Interviewer: What is the target?

Designer: A copper-binding protein from Burkholderiales, possibly a single domain of it. The binder is a nanobody.

Interviewer: The target sequence is: MPTAAAAAAATEPARNSLPWAEAEVRRVDAAAGKISLKHGDIKNLDMPPMTMVFQLRDKALLGNLKAGDRVRFTADKVNGSYTVVDIQPLP

The nanobody starts as: EVQLVESGGGLVQTGGSLRLSCTASGSLFKFFLMGWYRQVPGTQYELVAGIFDDGSTDYEDSVKGRFTISRDNAKNTLYLQMNSLKPEDTGMYYCAGDGDDKTGMSWGQGTQVTVSS

Predicted complex (target, then binder):
Amino acid sequence: MPTAAAAAAATEPARNSLPWAEAEVRRVDAAAGKISLKHGDIKNLDMPPMTMVFQLRDKALLGNLKAGDRVRFTADKVNGSYTVVDIQPLP
Amino acid sequence: EVQLVESGGGLVQTGGSLRLSCTASGSLFKFFLMGWYRQVPGTQYELVAGIFDDGSTDYEDSVKGRFTISRDNAKNTLYLQMNSLKPEDTGMYYCAGDGDDKTGMSWGQGTQVTVSS
């Protein structure tokens, strides 16, 4: 069986290896920690442009985001859930 | 696990209408977003129409004014009224919803819509 050391040898993909994707925020559910994004390609997930609902890794990532905002974000599939790892407004 | 069952697809002539239905079973009707996605041959999936839990809707530009999404919470059913159909609307239509507590979106098996010229 692979050891914990082998799993730890994989770097934290959320910080260093996840490609940025762009999106428009369609809807925010702050209480549930969910966000609906009309996003472009998400390369690490082989996800084409579409509108999807994501869990947020941390509700604090929402900041002041609201429907209509343009953002860039990183995402990964965490325990079967599509999860926003980082998200920030586009300039 | 929630199950989504689509119906209403078929063959229709240009200018015709179809009404798609999607019934959710297995869990309470508690979707943050439900919608219809389509895949036309040679393209990627696109959200055709979506409806959020507060009743607000989102439509793909090419279907605005022709398609109407609605939801009947008492029946756990999502509808798509498709009017003024065009050959470019041909494709596989999937019902999807964010009702699975563990994994985000649940998807149906799809229903074929074919619009003949």
């Amino acid at each position: 069986m692979p050891t914990a050391a082998a799993a730890a040898a994989a770097t934290e993909p959320a910080r260093n290896s996840l490609p940025w994707a762009e999106a428009e925020v369609r809807r925010v559910d702050a209480a549930a920690g969910k966000i609906s994004l009309k996003h472009g390609d998400i390369k690490n997930l082989d996800m084409p442009p579409m509108t999807m609902v994501f869990q947020l890794r941390d509700k604090a990532l929402l900041g002041n985001l609201k429907a209509g905002d343009r953002v860039r974000f990183t995402a990964d599939k965490v325990n079967g859930s599509y999860t926003v790892v980082d998200i920030q407004p586009l300039p | 696990e929630v199950q989504l069952v689509e119906s209403g697809g078929g063959l229709v002539q240009t200018g015709g209408s179809l009404r798609l239905s999607c019934t959710a079973s297995g869990s309470l009707f508690k979707f943050f977003l439900m919608g219809w996605y389509r895949q036309v041959p040679g393209t990627q999936y696109e959200l055709v129409a979506g409806i959020f839990d507060d009743g607000s809707t989102d439509y793909e530009d090419s279907v605005k004014g022709r398609f109407t999404i609605s939801r009947d919470n008492a029946k756990n059913t999502l509808y798509l009224q498709m009017n003024s159909l065009k050959p470019e609307d041909t494709g596989m239509y999937y019902c999807a919803g964010d009702g699975d507590d563990k994994t985000g979106m649940s998807w149906g098996q799809g229903t074929q819509v074919t619009v003949s010229s």

Where do they meet?

Designer: Mostly along target strands, where charged R26, R27, D29 and K34 accompany hydrophobic M50, M52 and V53. Numbering is sequential along each chain, not an antibody scheme. Every structure and every gain, loss or neutral effect here is a computational estimate, not a measurement.

Interviewer: The first trial is F52→L + D54→F + D98→S. In CDR2, F52 rests against target R27 and S36, and D54 pairs with R27. In CDR3, D98 contacts target K34 and V53. What happens?

Designer: Predicted affinity falls sharply, and no reliable pose emerges. Removing two salt bridges and a packed ring together may be too costly.

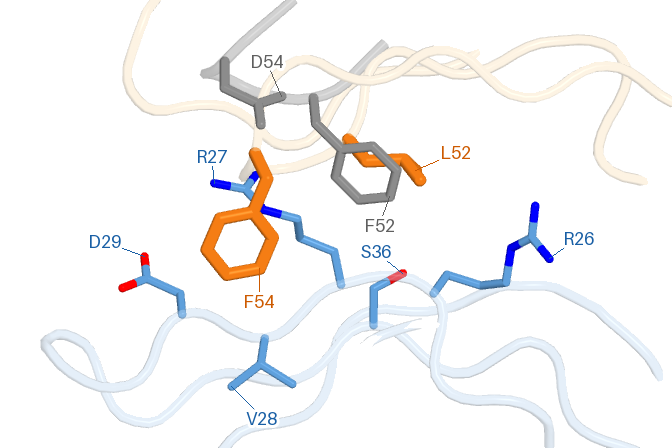
F52→L + D54→F overlaid on the earlier pose near target R27 and S36, with old side chains gray, new ones orange and target residues blue. Throughout, dashed lines are the polar contacts of just the one model drawn; the text goes by what most predictions agree on, which may be fewer bonds.

Interviewer: And F32→Y + K102→S + G104→I? CDR1's F32 lies against target R27, D29 and V53. K102's backbone bonds to target S81, which G104 grazes.

Designer: This is predicted to stabilize the complex and becomes the reference, the design that subsequent mutations build on. Y32 hydrogen-bonds to target R27 and D29, while S102 and I104 make little contact. The new hydroxyl plausibly suits that charged patch, though its effect isn't isolated.

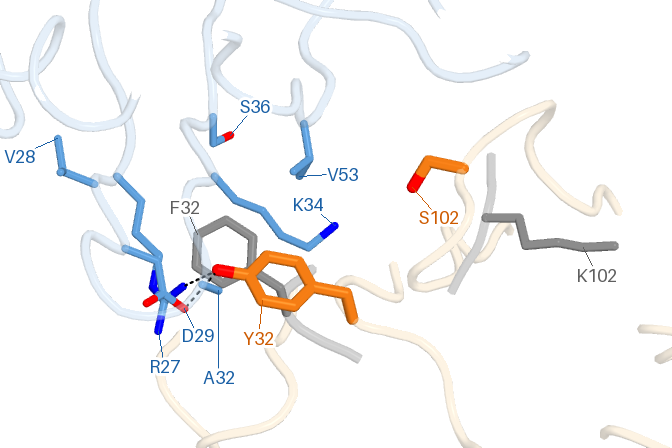
F32→Y + K102→S, with target R27, D29, K34 and V53.

Interviewer: What about L33→V + D98→N + D100→S? L33 leans on target V53, D98 now just brushes it, and D100's backbone bonds to target K34.

Designer: It is expected to hurt badly. N98 bonds to target V53's backbone and S100 to target S81, but binder Y32 loses both hydrogen bonds, which may outweigh those gains.

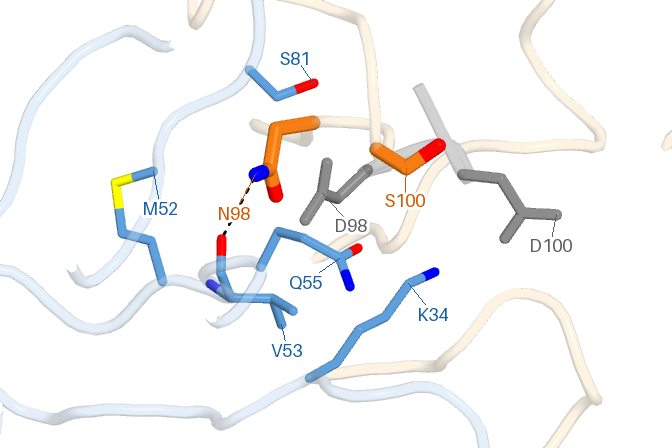
D98→N + D100→S, with target K34, V53 and S81.

Interviewer: Suppose L33→F alone, against target V53?

Designer: Predicted affinity rises greatly, making this the reference. F33 still contacts V53, and the larger ring probably covers that hydrophobic spot more fully.

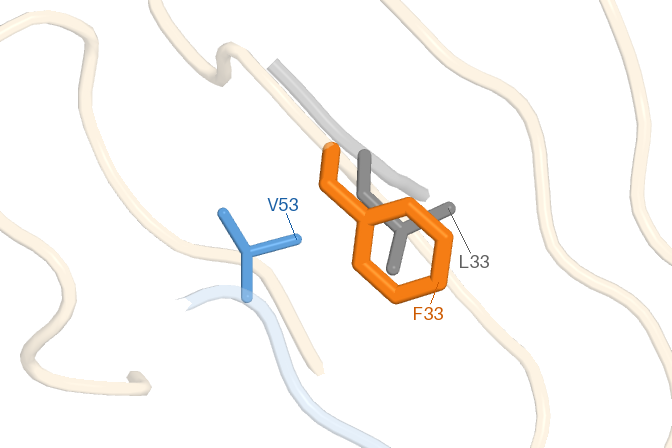
L33→F beside target V53.

Interviewer: Next is L28→I + D98→S + D100→K. L28 has no steady partner, D98 skims target V53, and D100's backbone bonds to target K34.

Designer: This is expected to help, and all three carry forward. Their contacts are unchanged, but binder T103 gains a backbone hydrogen bond to target S81, so CDR3 may sit better.

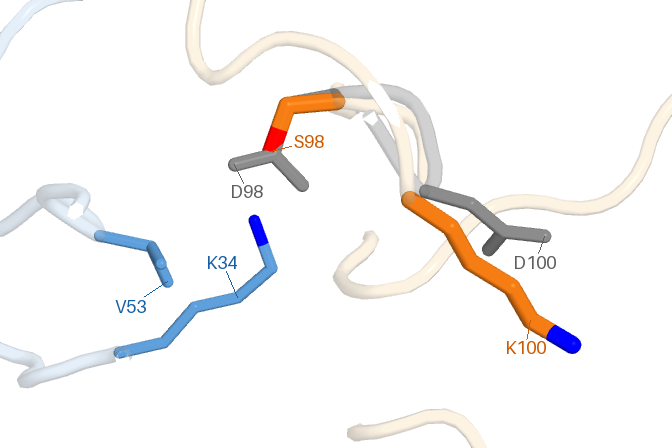
D98→S + D100→K, with target K34 and V53.

Interviewer: How about K30→S + S56→G + D101→S? K30 lacks a lasting contact, S56 hydrogen-bonds to target R27, and D101 grazes target S81.

Designer: Predicted affinity is about level, so the reference stays. None of the replacements steadily touches the target, suggesting the S56 bond is dispensable.

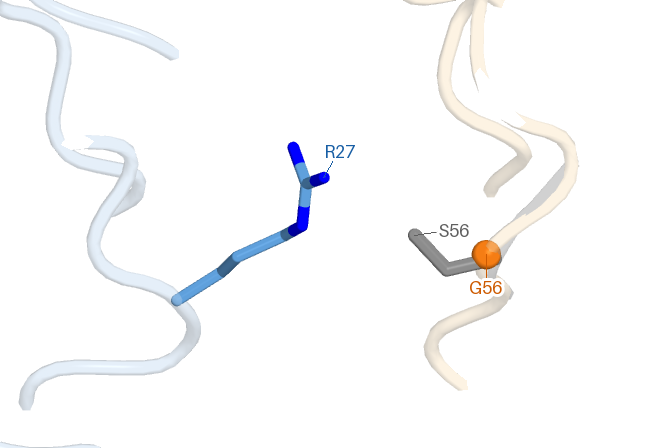
S56→G near target R27.

Interviewer: Then Y32→I + D58→L + T103→V? Y32 bonds to target R27 and D29, and D58 forms a salt bridge with target R26. T103 lies along target V53, F54 and Q55, bonding to S81 and Y82.

Designer: That is predicted to destabilize the complex severely, leaving no trustworthy pose. All three side chains lose their polar groups, a likely cause.

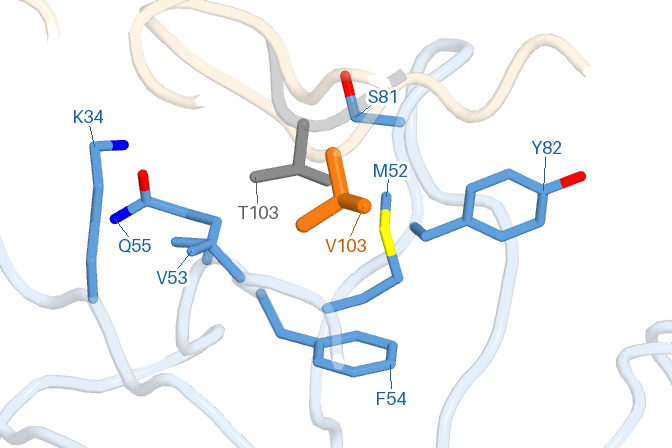
T103→V among target V53, F54, Q55, S81 and Y82.

Interviewer: And F52→E + D58→Q + S102→Q? F52 meets target R27 and S36, D58 pairs with target R26, and S102 bonds to target G80's backbone.

Designer: Predicted affinity drops steeply, and the pose is uncertain. Losing both ring packing and a charge pair in CDR2 could explain it.

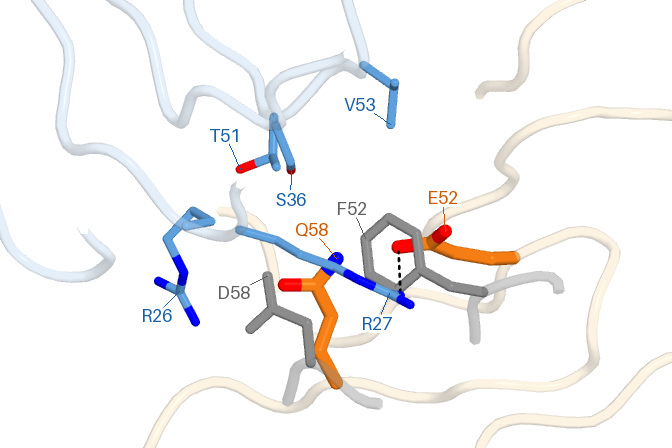
F52→E + D58→Q, with target R26, R27 and S36.

Interviewer: What does F52→N do alone, replacing the ring against target R27 and S36?

Designer: It is predicted to bind far more weakly. N52 finds no steady partner, the pose shifts, and binder E60 loses its salt bridge to target K38. The ring seems to position the nanobody.

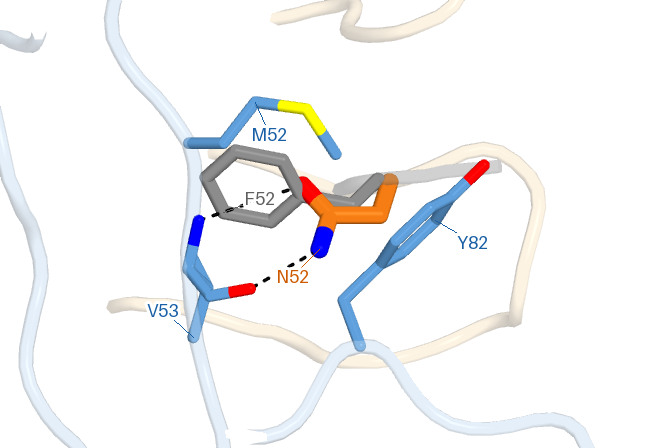
F52→N with target M52, V53 and Y82, the old binder overlaid on the new pose.

Interviewer: D58→E lengthens the acid paired with target R26. What follows?

Designer: Predicted affinity falls. The salt bridge survives, but binder F52 loses contact with target S36. The extra carbon may nudge CDR2 out of place.

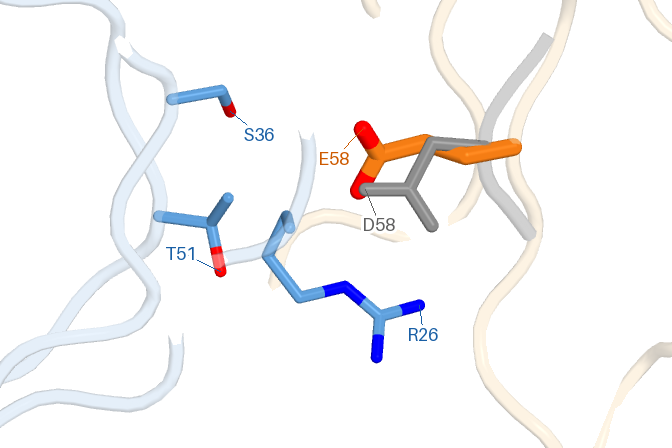
D58→E with target R26, S36 and T51.

Interviewer: And D54→S, at the salt bridge with target R27?

Designer: The predicted effect is roughly neutral, and it isn't kept. S54 hydrogen-bonds to R27 while binder S56 stops doing so. A polar partner apparently suffices here.

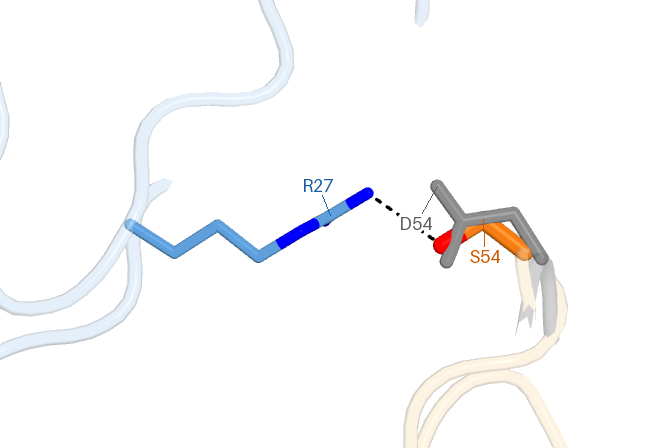
D54→S beside target R27.

Interviewer: Consider S102→Y + T103→F + I104→K. S102 bonds to target G80, T103 contacts target V53 through Q55, S81 and Y82, and I104 now rests on target G80 and Y82.

Designer: It is expected to hurt. Y102 has no stable contact, F103 packs only against target S81, and K104 just reaches target G80. The bulkier loop probably fits less closely.

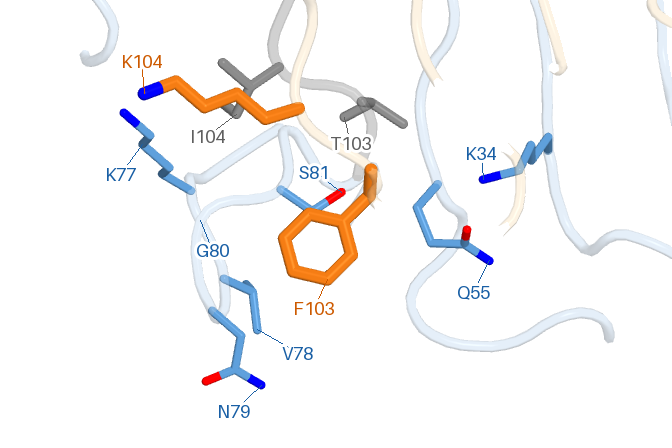
T103→F + I104→K, with target Q55, G80 and S81.

Interviewer: What about D58→W, at the pairing with target R26?

Designer: Predicted affinity falls a long way. Tryptophan lies against R26 without a salt bridge, and binder F52 again leaves target S36. Both charge and size seem to matter.

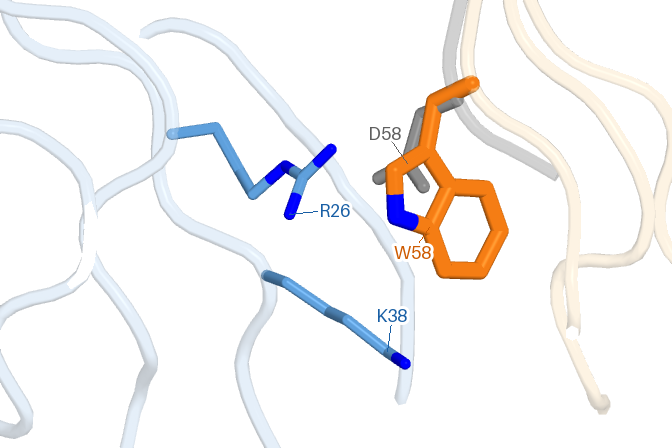
D58→W near target R26 and K38, the old binder overlaid on the new pose.

Interviewer: Now Y32→D + T103→G + I104→T. Y32 bonds to target R27 and D29, T103 lines target V53 through Q55, and I104 contacts target G80 and Y82.

Designer: This is predicted to destabilize the complex greatly. D32 pairs with target K34 but sits near negatively charged target D29. G103 keeps only its backbone bond to target S81, and T104 makes glancing contacts. Repulsion and lost packing may both contribute.

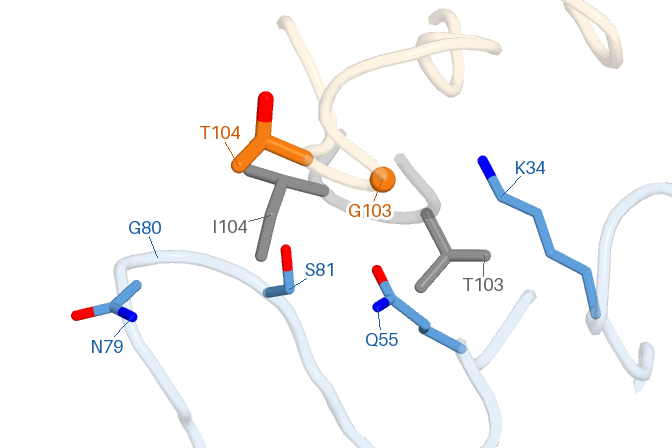
T103→G + I104→T near target G80 and S81, the old binder overlaid on the new pose.

Interviewer: And Y32→H + F33→I + K100→N? Y32 bonds to target R27 and D29, F33 covers target V53, and K100's backbone bonds to target K34.

Designer: It is predicted to bind much more weakly. The pose shifts, and H32 keeps the bond to target R27 but loses D29. I33 touches target T51 through V53, and N100 retains the backbone bond. Smaller CDR1 side chains may seat the nanobody less well.

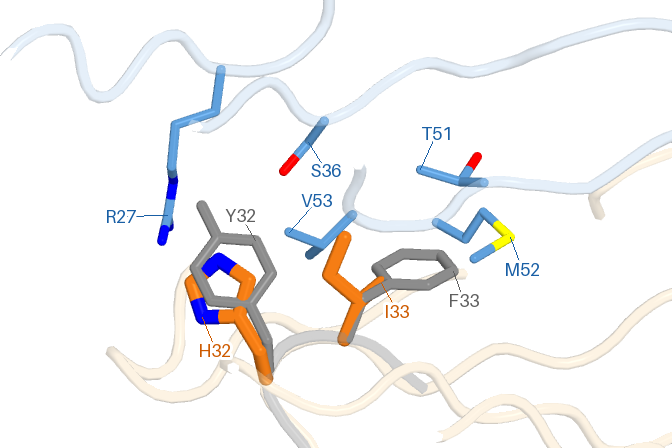
Y32→H + F33→I near target R27 and V53, the old binder overlaid on the new pose.

Interviewer: What about Y32→D by itself, where tyrosine contacts target R27, D29, K34 and V53?

Designer: Predicted affinity plunges. D32 forms a salt bridge with target K34, which apparently cannot replace the ring's packing and hydrogen bonds.

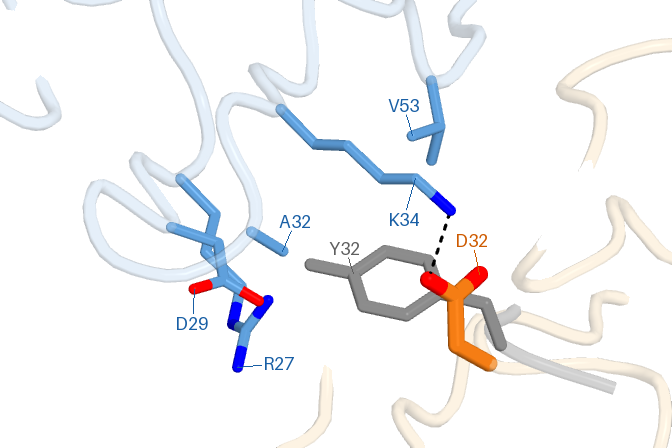
Y32→D among target R27, D29, K34 and V53.

Interviewer: Then F33→G + G99→V + K100→G? F33 covers target V53, G99 brushes target K34, and K100's backbone bonds to that lysine.

Designer: It is expected to hurt severely, with no dependable pose. Stripping away the F33 ring is a plausible cause, though the CDR3 mutations may contribute.

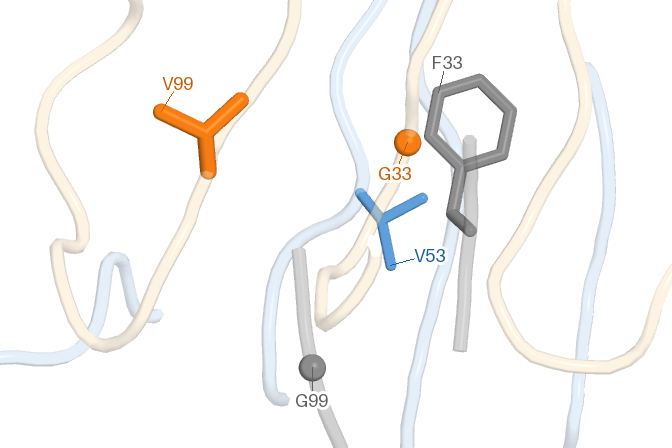
F33→G + G99→V, with target V53.

Interviewer: And G99→L alone, where glycine brushes target K34?

Designer: Predicted affinity hardly changes, so the reference stands. L99 makes no steady target contact, suggesting room for bulk but nothing to gain.

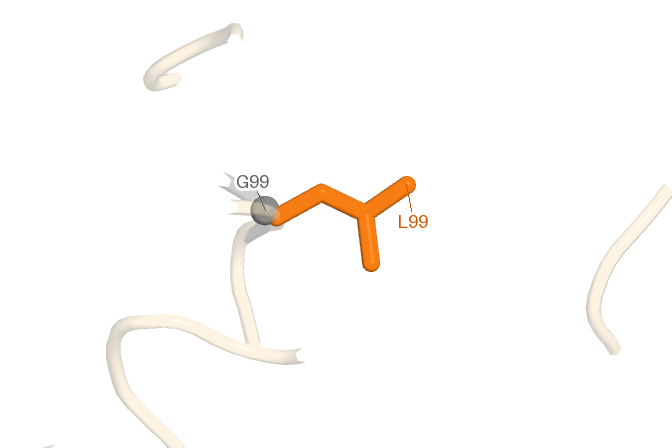
G99→L, with no target residue near enough to draw.

Interviewer: Which design comes out best overall?

Designer: The one carrying L28→I + F32→Y + L33→F + D98→S + D100→K + K102→S + G104→I. It is predicted to bind far more tightly than the start, with a confidently modelled interface.

Its sequence is: EVQLVESGGGLVQTGGSLRLSCTASGSIFKFYFMGWYRQVPGTQYELVAGIFDDGSTDYEDSVKGRFTISRDNAKNTLYLQMNSLKPEDTGMYYCAGSGKDSTIMSWGQGTQVTVSS

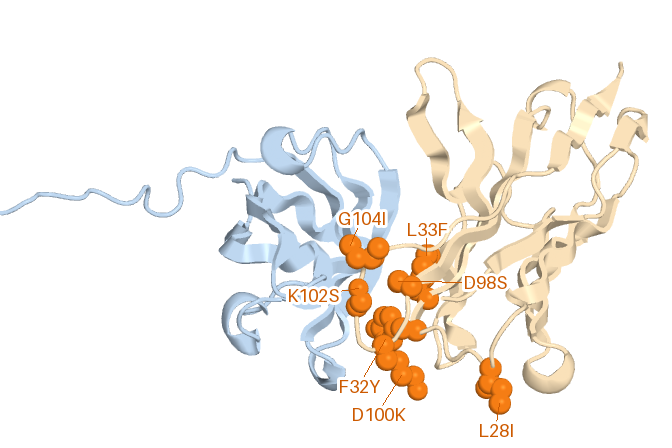
The final complex, with the target pale blue, the binder pale orange and mutated side chains as orange spheres.

Interviewer: So what does this target want from a binder?

Designer: The predictions favor three aromatic anchors: Y32 hydrogen-bonding to target R27 and D29, F33 covering target V53, and F52 against target R27 and S36. They prefer a short acid at binder position 58 for target R26, while position 54 accepts aspartate or serine.

In CDR3, they favor compact, polar T103 and hydrophobic I104 near target G80 through Y82, although that evidence comes from combined mutations. The binder's framework adds contacts that no trial mutates: Y37 and W107 on target M50, L47 on target T51, and E60 with target K38.

The predictions argue against trading the aromatic anchors for smaller or charged residues, enlarging D58, or crowding the CDR3 tip.